The site on this bacterial PilZ domain-containing protein poses a mixed problem. Exposed tryptophan rings and small hydrophobic side chains ask for greasy, well-fitted partners, while an aspartate, a serine and open stretches of backbone ask for charge or hydrogen bonds. A binder has to satisfy both across a surface built from strands and loops. Everything here, structures and binding effects alike, is computed; nothing has been measured.

Target, the PilZ domain-containing protein: MGNGEQDSRQLERRRAARFPCRLDLEMEWGSAVLRGRIRDLSANGAFIELPDPLWIGAGFTARLELGGPVQIDCFVRRVEPGRGMGVSVNVARPENRERFQELVERLSQVVPPGAK
Starting binder, a 76-residue minibinder: EPDIDDLNDEEREIWAKWYYRQFKFYKEVMGVPLEEIDKDQPDIANLVRQMRIYFKWYLEKDPDDEEIRRYYKVIQ

In silico complex, binder last:
């Protein structure tokens, strides 16, 4: 938490720019395997399309195929039943983090930022 | 997530059914009987809170739904 509640909330609401994309991913929650498609992506978040999203507060791992697997850690922040879920993204391993950051930068150079 | 007070009955039922399905899915993955679920686990805190709201509304509309009543008791 930063200084004062307004600064902290503004930081949390000031997300990195989001870029449209279409990236299939496989998600693992407990013993369950789910599949979805990223609709937009930022440095620290994504919106994942799937018909039956997980609930707010769920944490899961996901795998992207970006010329090889890239594993990301996700936490559900927003749900749209029938459409998908918004997640925060954390990439623990440095090599995955570099590849993820390169993806986001590449998207930023092709498509203007979009937010939903 | 919308405020339940801003929804009509059709919309409320859609959300109630979705929360029910998610809790059922959680139960299935945990692999335990419904009565053994720890409703206070942090990763389902919001789900449980929303279920209390929507299941109360649903049971006022359909008091004889025994399945929803079972789940409502567990999350109290």
């Amino acid at each position: 938490m930063g200084n004062g509640e307004q600064d902290s909330r503004q930081l949390e609401r000031r997300r990195a720019a989001r870029f449209p994309c279409r990236l299939d991913l496989e998600m693992e929650w407990g013993s369950a395997v789910l599949r979805g498609r990223i609709r937009d992506l930022s440095a620290n978040g994504a919106f994942i399309e799937l018909p039956d999203p997980l609930w707010i507060g769920a944490g899961f791992t996901a795998r992207l195929e970006l010329g090889g697997p890239v594993q990301i850690d996700c936490f559900v922040r927003r749900v749209e039943p029938g459409r998908g879920m918004g997640v925060s993204v954390n990439v623990a391993r440095p090599e995955n983090r570099e590849r993820f950051q390169e993806l986001v930068e590449r998207l930023s150079q092709v498509v203007p930022p979009g937010a939903k | 997530e919308p405020d339940i007070d801003d929804l009509n009955d059709e919309e409320r039922e859609i959300w109630a059914k979705w929360y029910y399905r998610q809790f059922k899915f959680y139960k299935e993955v945990m692999g335990v009987p419904l009565e053994e679920i720890d409703k206070d686990q942090p990763d389902i805190a919001n789900l449980v809170r929303q279920m209390r709201i929507y299941f109360k509304w649903y049971l006022e509309k359909d008091p004889d739904d025994e399945e929803i009543r079972r789940y409502y008791k567990v999350i109290q």

The starting design is the first template. One face of its helix 1 carries Trp15, Trp18, Arg21, Gln22, Phe25, Tyr26 and Val29 across the target. Arg21 forms a salt bridge with target Asp52, and the aromatic residues lie against target residues that include Trp29, Trp55 and Pro81. The loop residues Asp43 and Ile44 and the helix 2 residues Asn46 and Leu47 reach Trp55 and Ile56, and Glu1 touches Ile56 and Val79.

The first variant carries F25V, in the middle of helix 1. In the template, binder Phe25 fills a pocket lined by target Trp29, Ala32, Leu54 and Trp55. All told, the F25V variant is predicted to bind the target far more weakly, and the template stays. The model offers no placement it trusts, so new contacts can't be read. Valine is smaller and has no aromatic ring, which probably leaves the pocket underfilled.

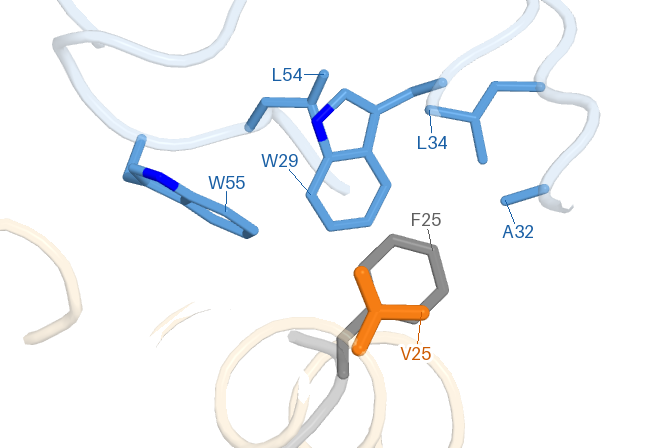
F25V in close-up, with the old side chain in gray, the new one in orange and target residues Trp29, Ala32, Leu34, Leu54 and Trp55 in blue. Dashes in these pictures mark polar contacts in a single prediction; the discussion ignores those that don't recur across predictions.

The next mutation on the starting design is V29N, further along helix 1, where binder Val29 rests on target Trp29. Think of V29N as a predicted upgrade to binding, a plain one, and Asn29 is carried forward in the new template. Asparagine keeps the contact with Trp29 and adds hydrogen bonds to Ser31, to both its side chain and its backbone. Those polar partners, which valine can't engage, are the likely reason.

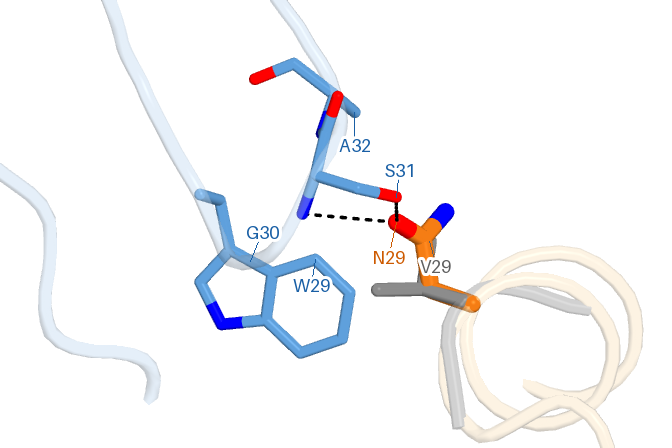
V29N beside target residues Trp29, Gly30, Ser31 and Ala32.

E1I changes the binder's first residue, in a loop, where Glu1 touches target Ile56 and Val79. E1I leaves the binder's predicted hold on the target looser than the template's, so Glu1 stays. Isoleucine still meets Ile56 but no longer Val79. That lost contact may contribute, though it seems a thin explanation for the result.

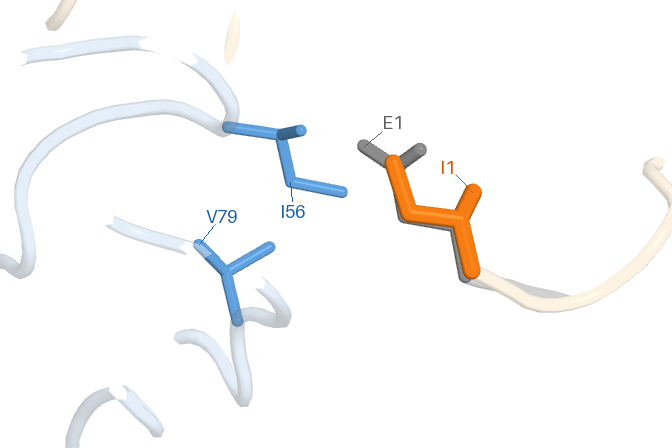
E1I beside target residues Ile56 and Val79.

N29I returns to position 29, where the template's Asn29 touches target Trp29 and hydrogen-bonds to Ser31. All told, the N29I variant is predicted to bind the target more weakly, and asparagine is kept. Isoleucine lies against Trp29, Gly30 and Ala32, a wider hydrophobic contact, but it can't form the hydrogen bonds to Ser31. In this template, their loss plausibly outweighs the added greasy contact.

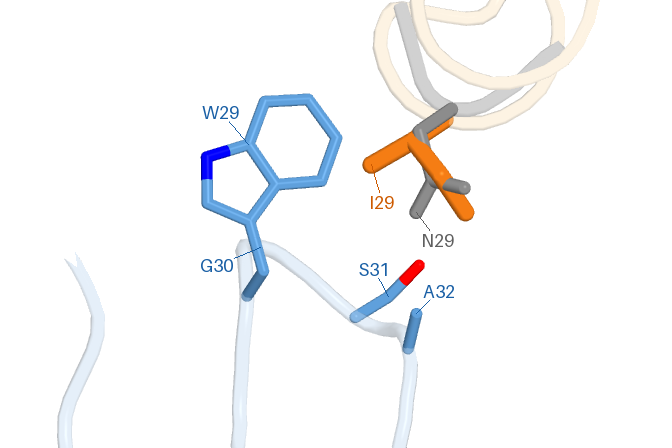
N29I beside target residues Trp29, Gly30, Ser31 and Ala32.

The following variant pairs N29M with D43N. Asn29 has the contacts just described; Asp43, in the loop between the helices, uses its own backbone to hydrogen-bond target Trp55. Think of the pair as a large predicted downgrade to binding; neither mutation is kept. With no trustworthy placement from the model, the contacts don't explain the drop. Methionine gives up asparagine's polar group and D43N removes a negative charge, but the pair can't say which matters more.

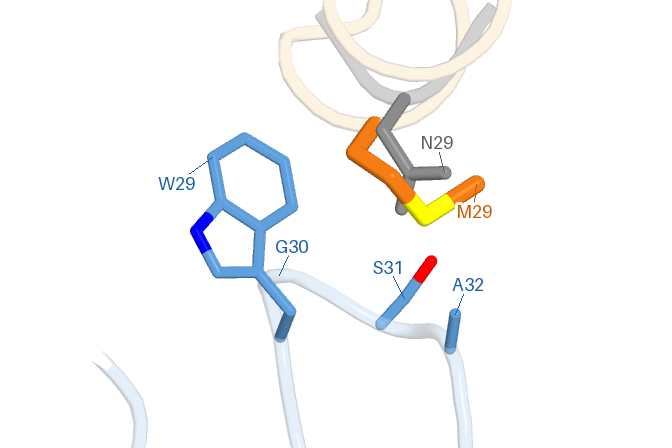
N29M beside target residues Trp29, Gly30, Ser31 and Ala32.

W15L and R21F come together, both on helix 1. Binder Trp15 covers target Val79 and Pro81, while Arg21 holds Asp52 through a salt bridge. The pair leaves the predicted hold of the binder on the target much looser than the template's, and both original residues remain. Again the modelled placement is too uncertain to read. Phenylalanine has no charge to offer Asp52, and leucine is smaller than tryptophan; either loss, or both, could be responsible.

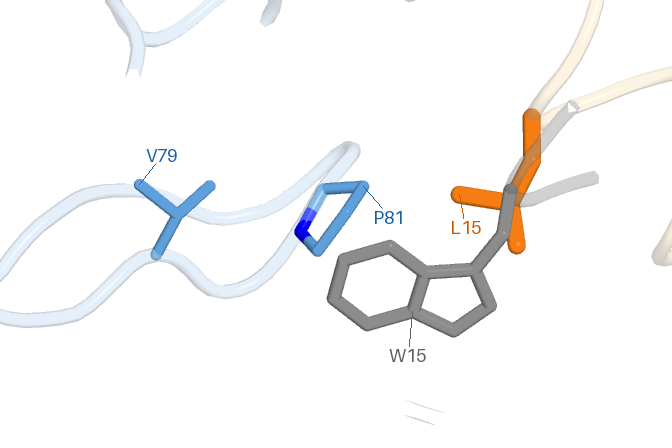
W15L beside target residues Val79 and Pro81.

I44A trims a loop side chain that, in the template, sits against target Trp55. All told, the I44A variant is predicted to bind the target far more weakly, and Ile44 stays. Alanine makes only slight contact with Trp55, and Glu1 also loses Val79. The likely reason is size: alanine is too short to cover much of the tryptophan.

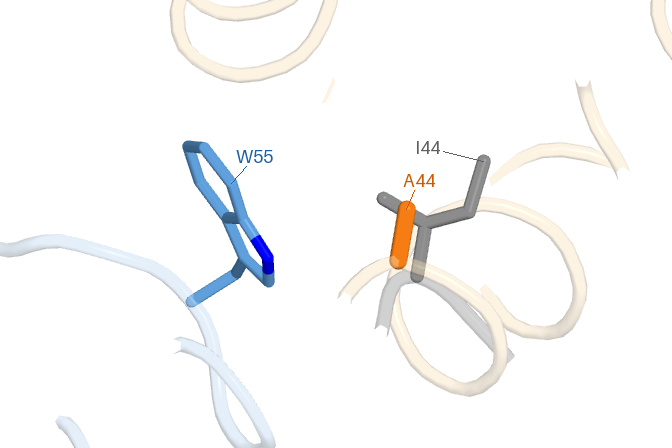
I44A beside target residue Trp55.

I44V and L47Q arrive as a pair, the first in the loop and the second on helix 2. Both Ile44 and Leu47 lie against target Trp55 in the template. Think of this pair as another large predicted downgrade to binding, and neither is carried forward. Val44 has no lasting contact with the target, whereas Gln47 still touches Trp55. Elsewhere, Phe25 lets go of Trp55 and reaches Leu34, Asn29 leaves Trp29, and Gln22 gains a hydrogen bond to the backbone of Pro53. Weaker hydrophobic cover over Trp55 is a fair inference, but the two mutations can't be separated.

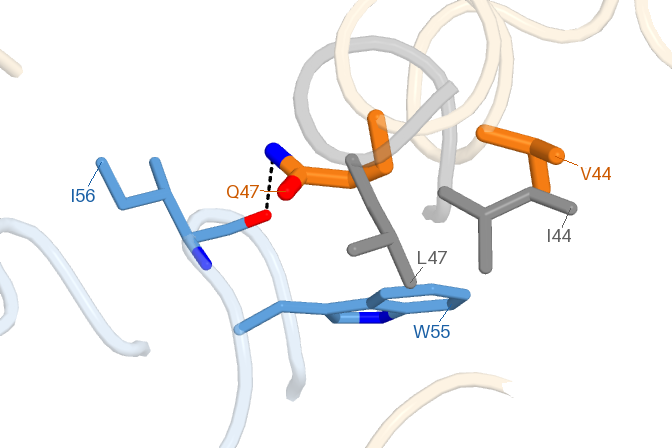
L47Q and I44V beside target residues Trp55 and Ile56.

The next variant joins Q22R to N29H on helix 1. Gln22 rests against target Trp55, and Asn29 has its contacts with Trp29 and Ser31. The pair leaves the predicted hold about as it was, and the template is unchanged. Arg22 keeps Trp55 and gains a hydrogen bond to the backbone of Pro53. His29 touches Trp29 and Ala32 but loses the bonds to Ser31, and Trp18 comes away from Trp55. Gains and losses may simply offset each other.

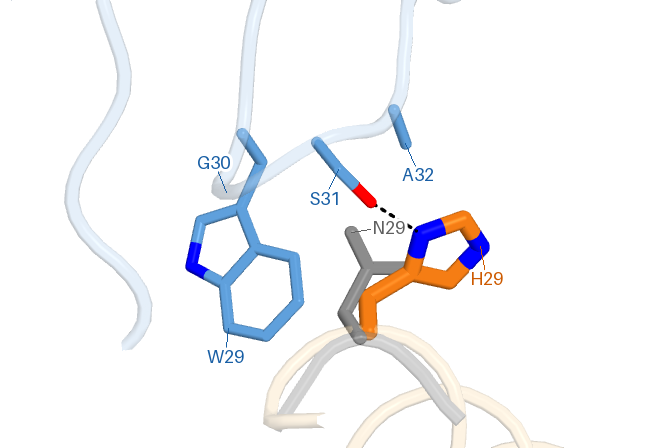
N29H beside target residues Trp29, Gly30, Ser31 and Ala32.

D43Y alters the loop residue whose backbone hydrogen-bonds target Trp55. All told, the D43Y variant is predicted to bind the target more weakly, so Asp43 stays. The backbone bond to Trp55 survives, and Phe25 even picks up Leu34. The listed contacts therefore don't explain the loss.

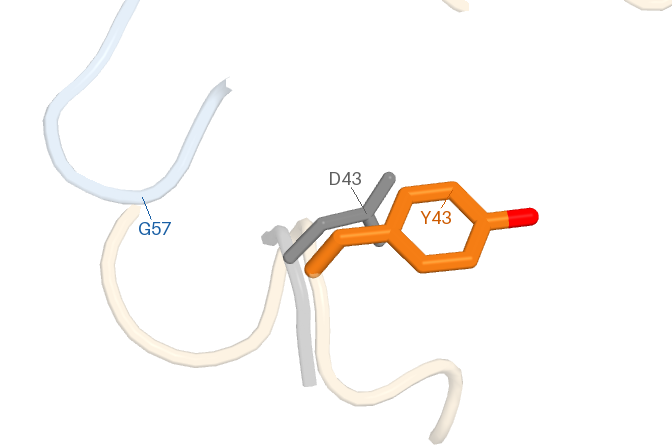
D43Y beside target residue Gly57.

W18Y and D43E are made together. On helix 1, binder Trp18 covers target Pro53, Leu54, Trp55, Val79 and Pro81; in the loop, Asp43 has only its backbone bond to Trp55. Think of the pair as a plain predicted upgrade to binding, and both mutations enter the new template. Tyr18 gives up contact with Trp55 but hydrogen-bonds to the backbone of Pro53 and Leu54. Glu43 keeps the backbone bond to Trp55, and its side chain now hydrogen-bonds to Trp29 and to the backbone of Gly59 while also touching Ala58. Glu1 loses Val79, and Asn29 loses its bond to the Ser31 backbone. The new polar contacts probably outweigh these losses, though the credit can't be divided.

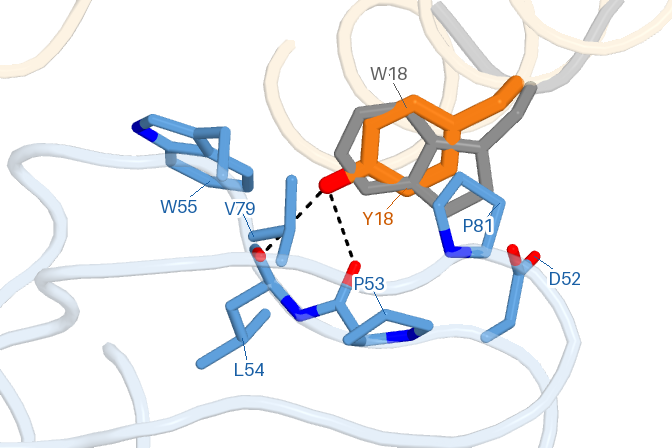
W18Y beside target residues Asp52, Pro53, Leu54, Trp55, Val79 and Pro81.

Y18Q changes that same helix position, where Tyr18 now bonds to the backbone of Pro53 and Leu54 and lies against Pro53, Val79 and Pro81. Y18Q leaves the predicted hold much as it was, and tyrosine stays. Gln18 keeps the packing but loses the hydrogen bonds. Neighboring Gln22 picks up bonds to the same backbone while releasing Asp52, and Ile14 reaches Pro81. That exchange of polar contacts may explain the even result.

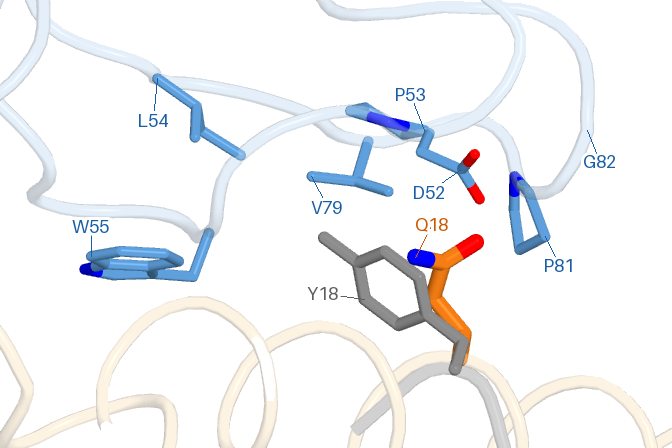
Y18Q beside target residues Asp52, Pro53, Leu54, Trp55, Val79, Pro81 and Gly82.

N29V puts valine at position 29 of the new template, where Asn29 touches target Trp29 and hydrogen-bonds to the Ser31 side chain. All told, the N29V variant is predicted to bind the target no differently, and asparagine remains. Valine keeps Trp29 and loses Ser31. Asn29 had already given up its bond to the Ser31 backbone in this template, so there may be less to lose here.

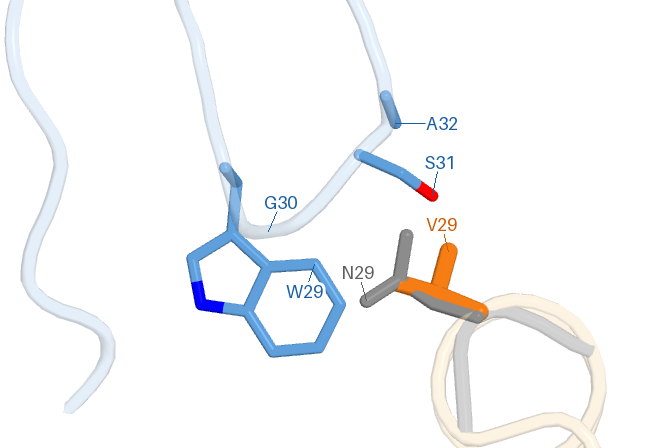
N29V beside target residues Trp29, Gly30, Ser31 and Ala32.

R21Y and F25L change helix 1 together. Arg21 forms the salt bridge with target Asp52, and Phe25 now spans Trp29, Ala32, Leu34, Leu54 and Trp55. Think of the pair as a large predicted downgrade to binding; both are dropped. Tyr21 finds no stable partner, and Leu25 keeps only Trp29. Gln22 also loses Asp52, and Glu43 loses the Gly59 backbone. Missing charge and a poorly filled pocket are both plausible causes, and the pair doesn't rank them.

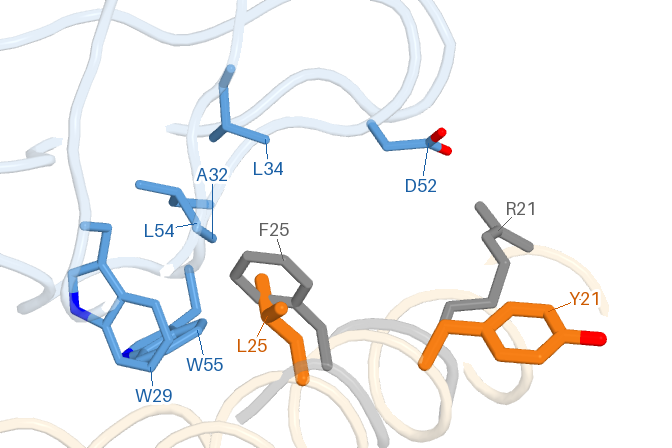
F25L and R21Y beside target residues Trp29, Ala32, Leu34, Asp52, Leu54 and Trp55.

N29I appears again, now on the template with Tyr18 and Glu43, where Asn29 still holds Trp29 and the Ser31 side chain. N29I leaves the predicted hold about as it was this time, and asparagine stays. Isoleucine touches Trp29, Gly30 and Ala32 but loses Ser31. Hydrophobic contact may now roughly repay the smaller polar loss, in line with valine's result.

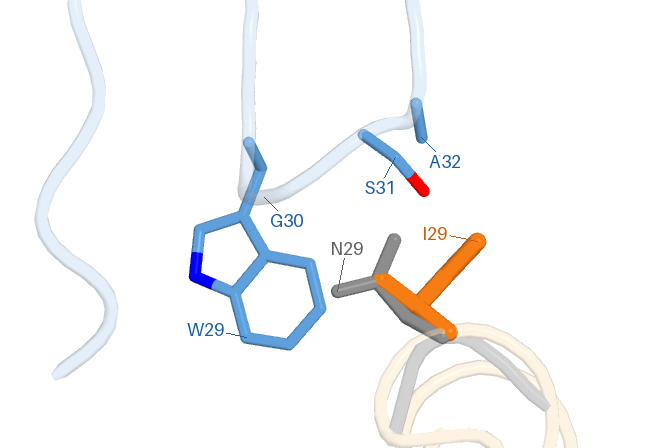
N29I on the newer template, beside target residues Trp29, Gly30, Ser31 and Ala32.

E43L and L47V are paired next. Glu43 bonds to target Trp29 and the Gly59 backbone, and touches Ala58; Leu47, on helix 2, lies against Trp55. All told, this variant is predicted to bind the target far more weakly, and neither mutation is kept. Leu43 retains packing on Trp29 and the backbone bond to Trp55, but the side-chain hydrogen bonds and Ala58 are gone. Val47 still meets Trp55, while Asn46 loses Ile56. Leucine's lack of a polar group is a likely contributor, not a proven sole cause.

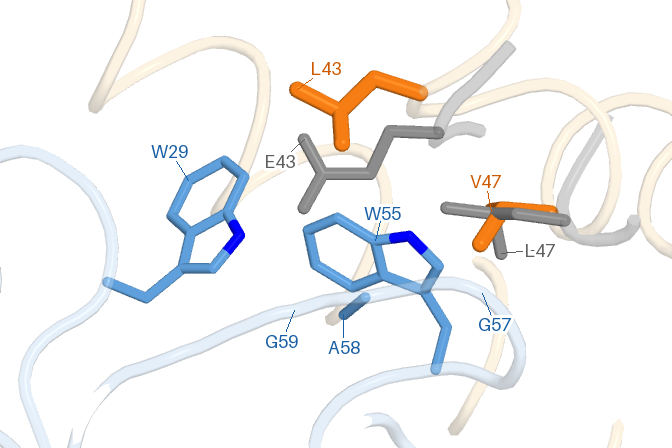
E43L and L47V beside target residues Trp29, Trp55, Gly57, Ala58 and Gly59.

Y26E and N29Y share the next variant. Tyr26 lies against target Trp29 and Trp55, and Asn29 contacts Trp29 and Ser31. Think of the pair as a large predicted downgrade to binding; the template is untouched. The model settles on no reliable placement, so no new contacts can be described. Glutamate swaps an aromatic ring for a charge beside two tryptophans, a plausible problem, but N29Y may matter too.

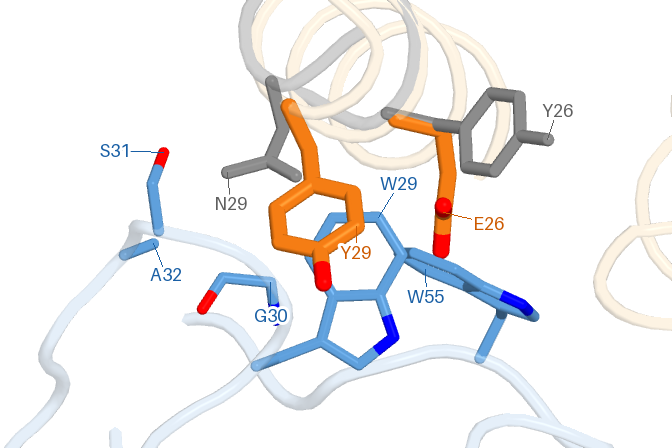
N29Y and Y26E laid onto the earlier design's pose, beside target residues Trp29, Gly30, Ser31, Ala32 and Trp55.

F25G removes the side chain of Phe25, which in the template reaches target Trp29, Ala32, Leu34, Leu54 and Trp55. F25G leaves the predicted hold plainly looser than the template's, and phenylalanine stays. Gly25 barely meets Trp29. Tyr26 and Glu43 also lose Trp29, although Glu43 gains contact with Trp55 and Asn29 regains the Ser31 backbone. The empty space left by the ring is the likely reason.

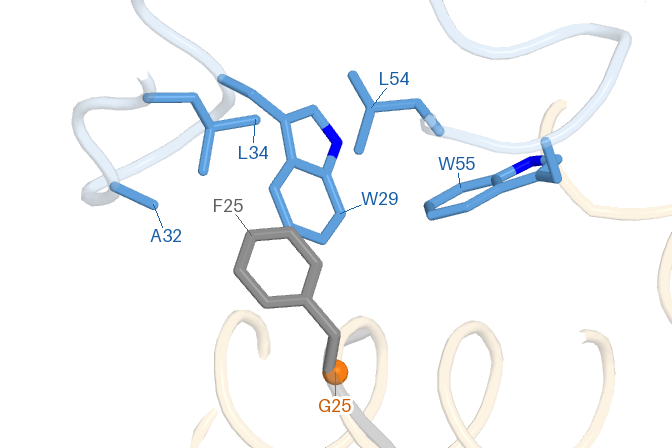
F25G beside target residues Trp29, Ala32, Leu34, Leu54 and Trp55.

The best design overall is therefore the template carrying V29N, W18Y and D43E. It is predicted to bind far more strongly than the starting design, with a confidently modelled interface.

Best design: EPDIDDLNDEEREIWAKYYYRQFKFYKENMGVPLEEIDKDQPEIANLVRQMRIYFKWYLEKDPDDEEIRRYYKVIQ

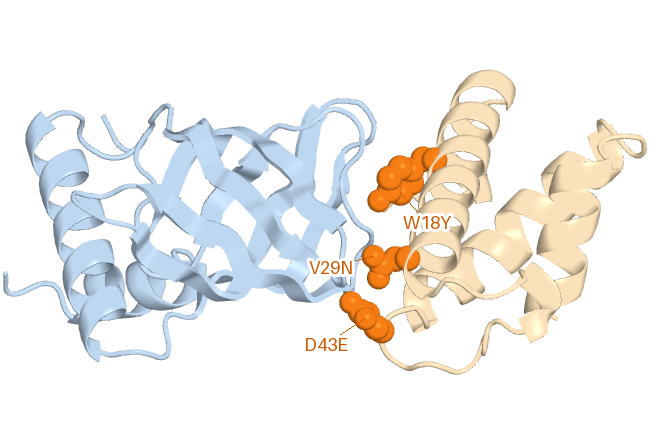
The whole complex, with the target in pale blue, the binder in pale orange and the side chains that differ from the start as orange spheres.

For this target, the predictions favor a hydrophobic core around Trp29 and Trp55, edged with well-placed polar groups. Position 25 wants phenylalanine: valine and glycine each weaken predicted binding on their own, and leucine does so alongside R21Y. Position 44 wants isoleucine's bulk; alanine alone is costly, and valine fares badly in company with L47Q.

Position 43 appears to suit glutamate, whose side chain can bond to Trp29 and the Gly59 backbone. Its gain came with W18Y, however, and leucine's failure came with L47V. Tyrosine there is unfavorable by itself. Position 18 can take tyrosine or glutamine with similar predicted results, so contact with Pro53, Val79 and Pro81 may matter more than one particular side chain.

Position 29 depends on its surroundings. Asparagine helps in the original setting by reaching Ser31, but valine and isoleucine do as well once Tyr18 and Glu43 are present. Glu1 is better left alone than made isoleucine.

Arg21 opposite Asp52, Trp15 over Val79 and Pro81, and Tyr26 against the tryptophans are sensible to keep, but each was changed only in a pair, so their individual worth remains open. Above all, the predictions caution against shrinking the side chains that cover Trp29 and Trp55, and against judging a mutation by its contacts alone: D43Y kept its listed contact and still lost ground.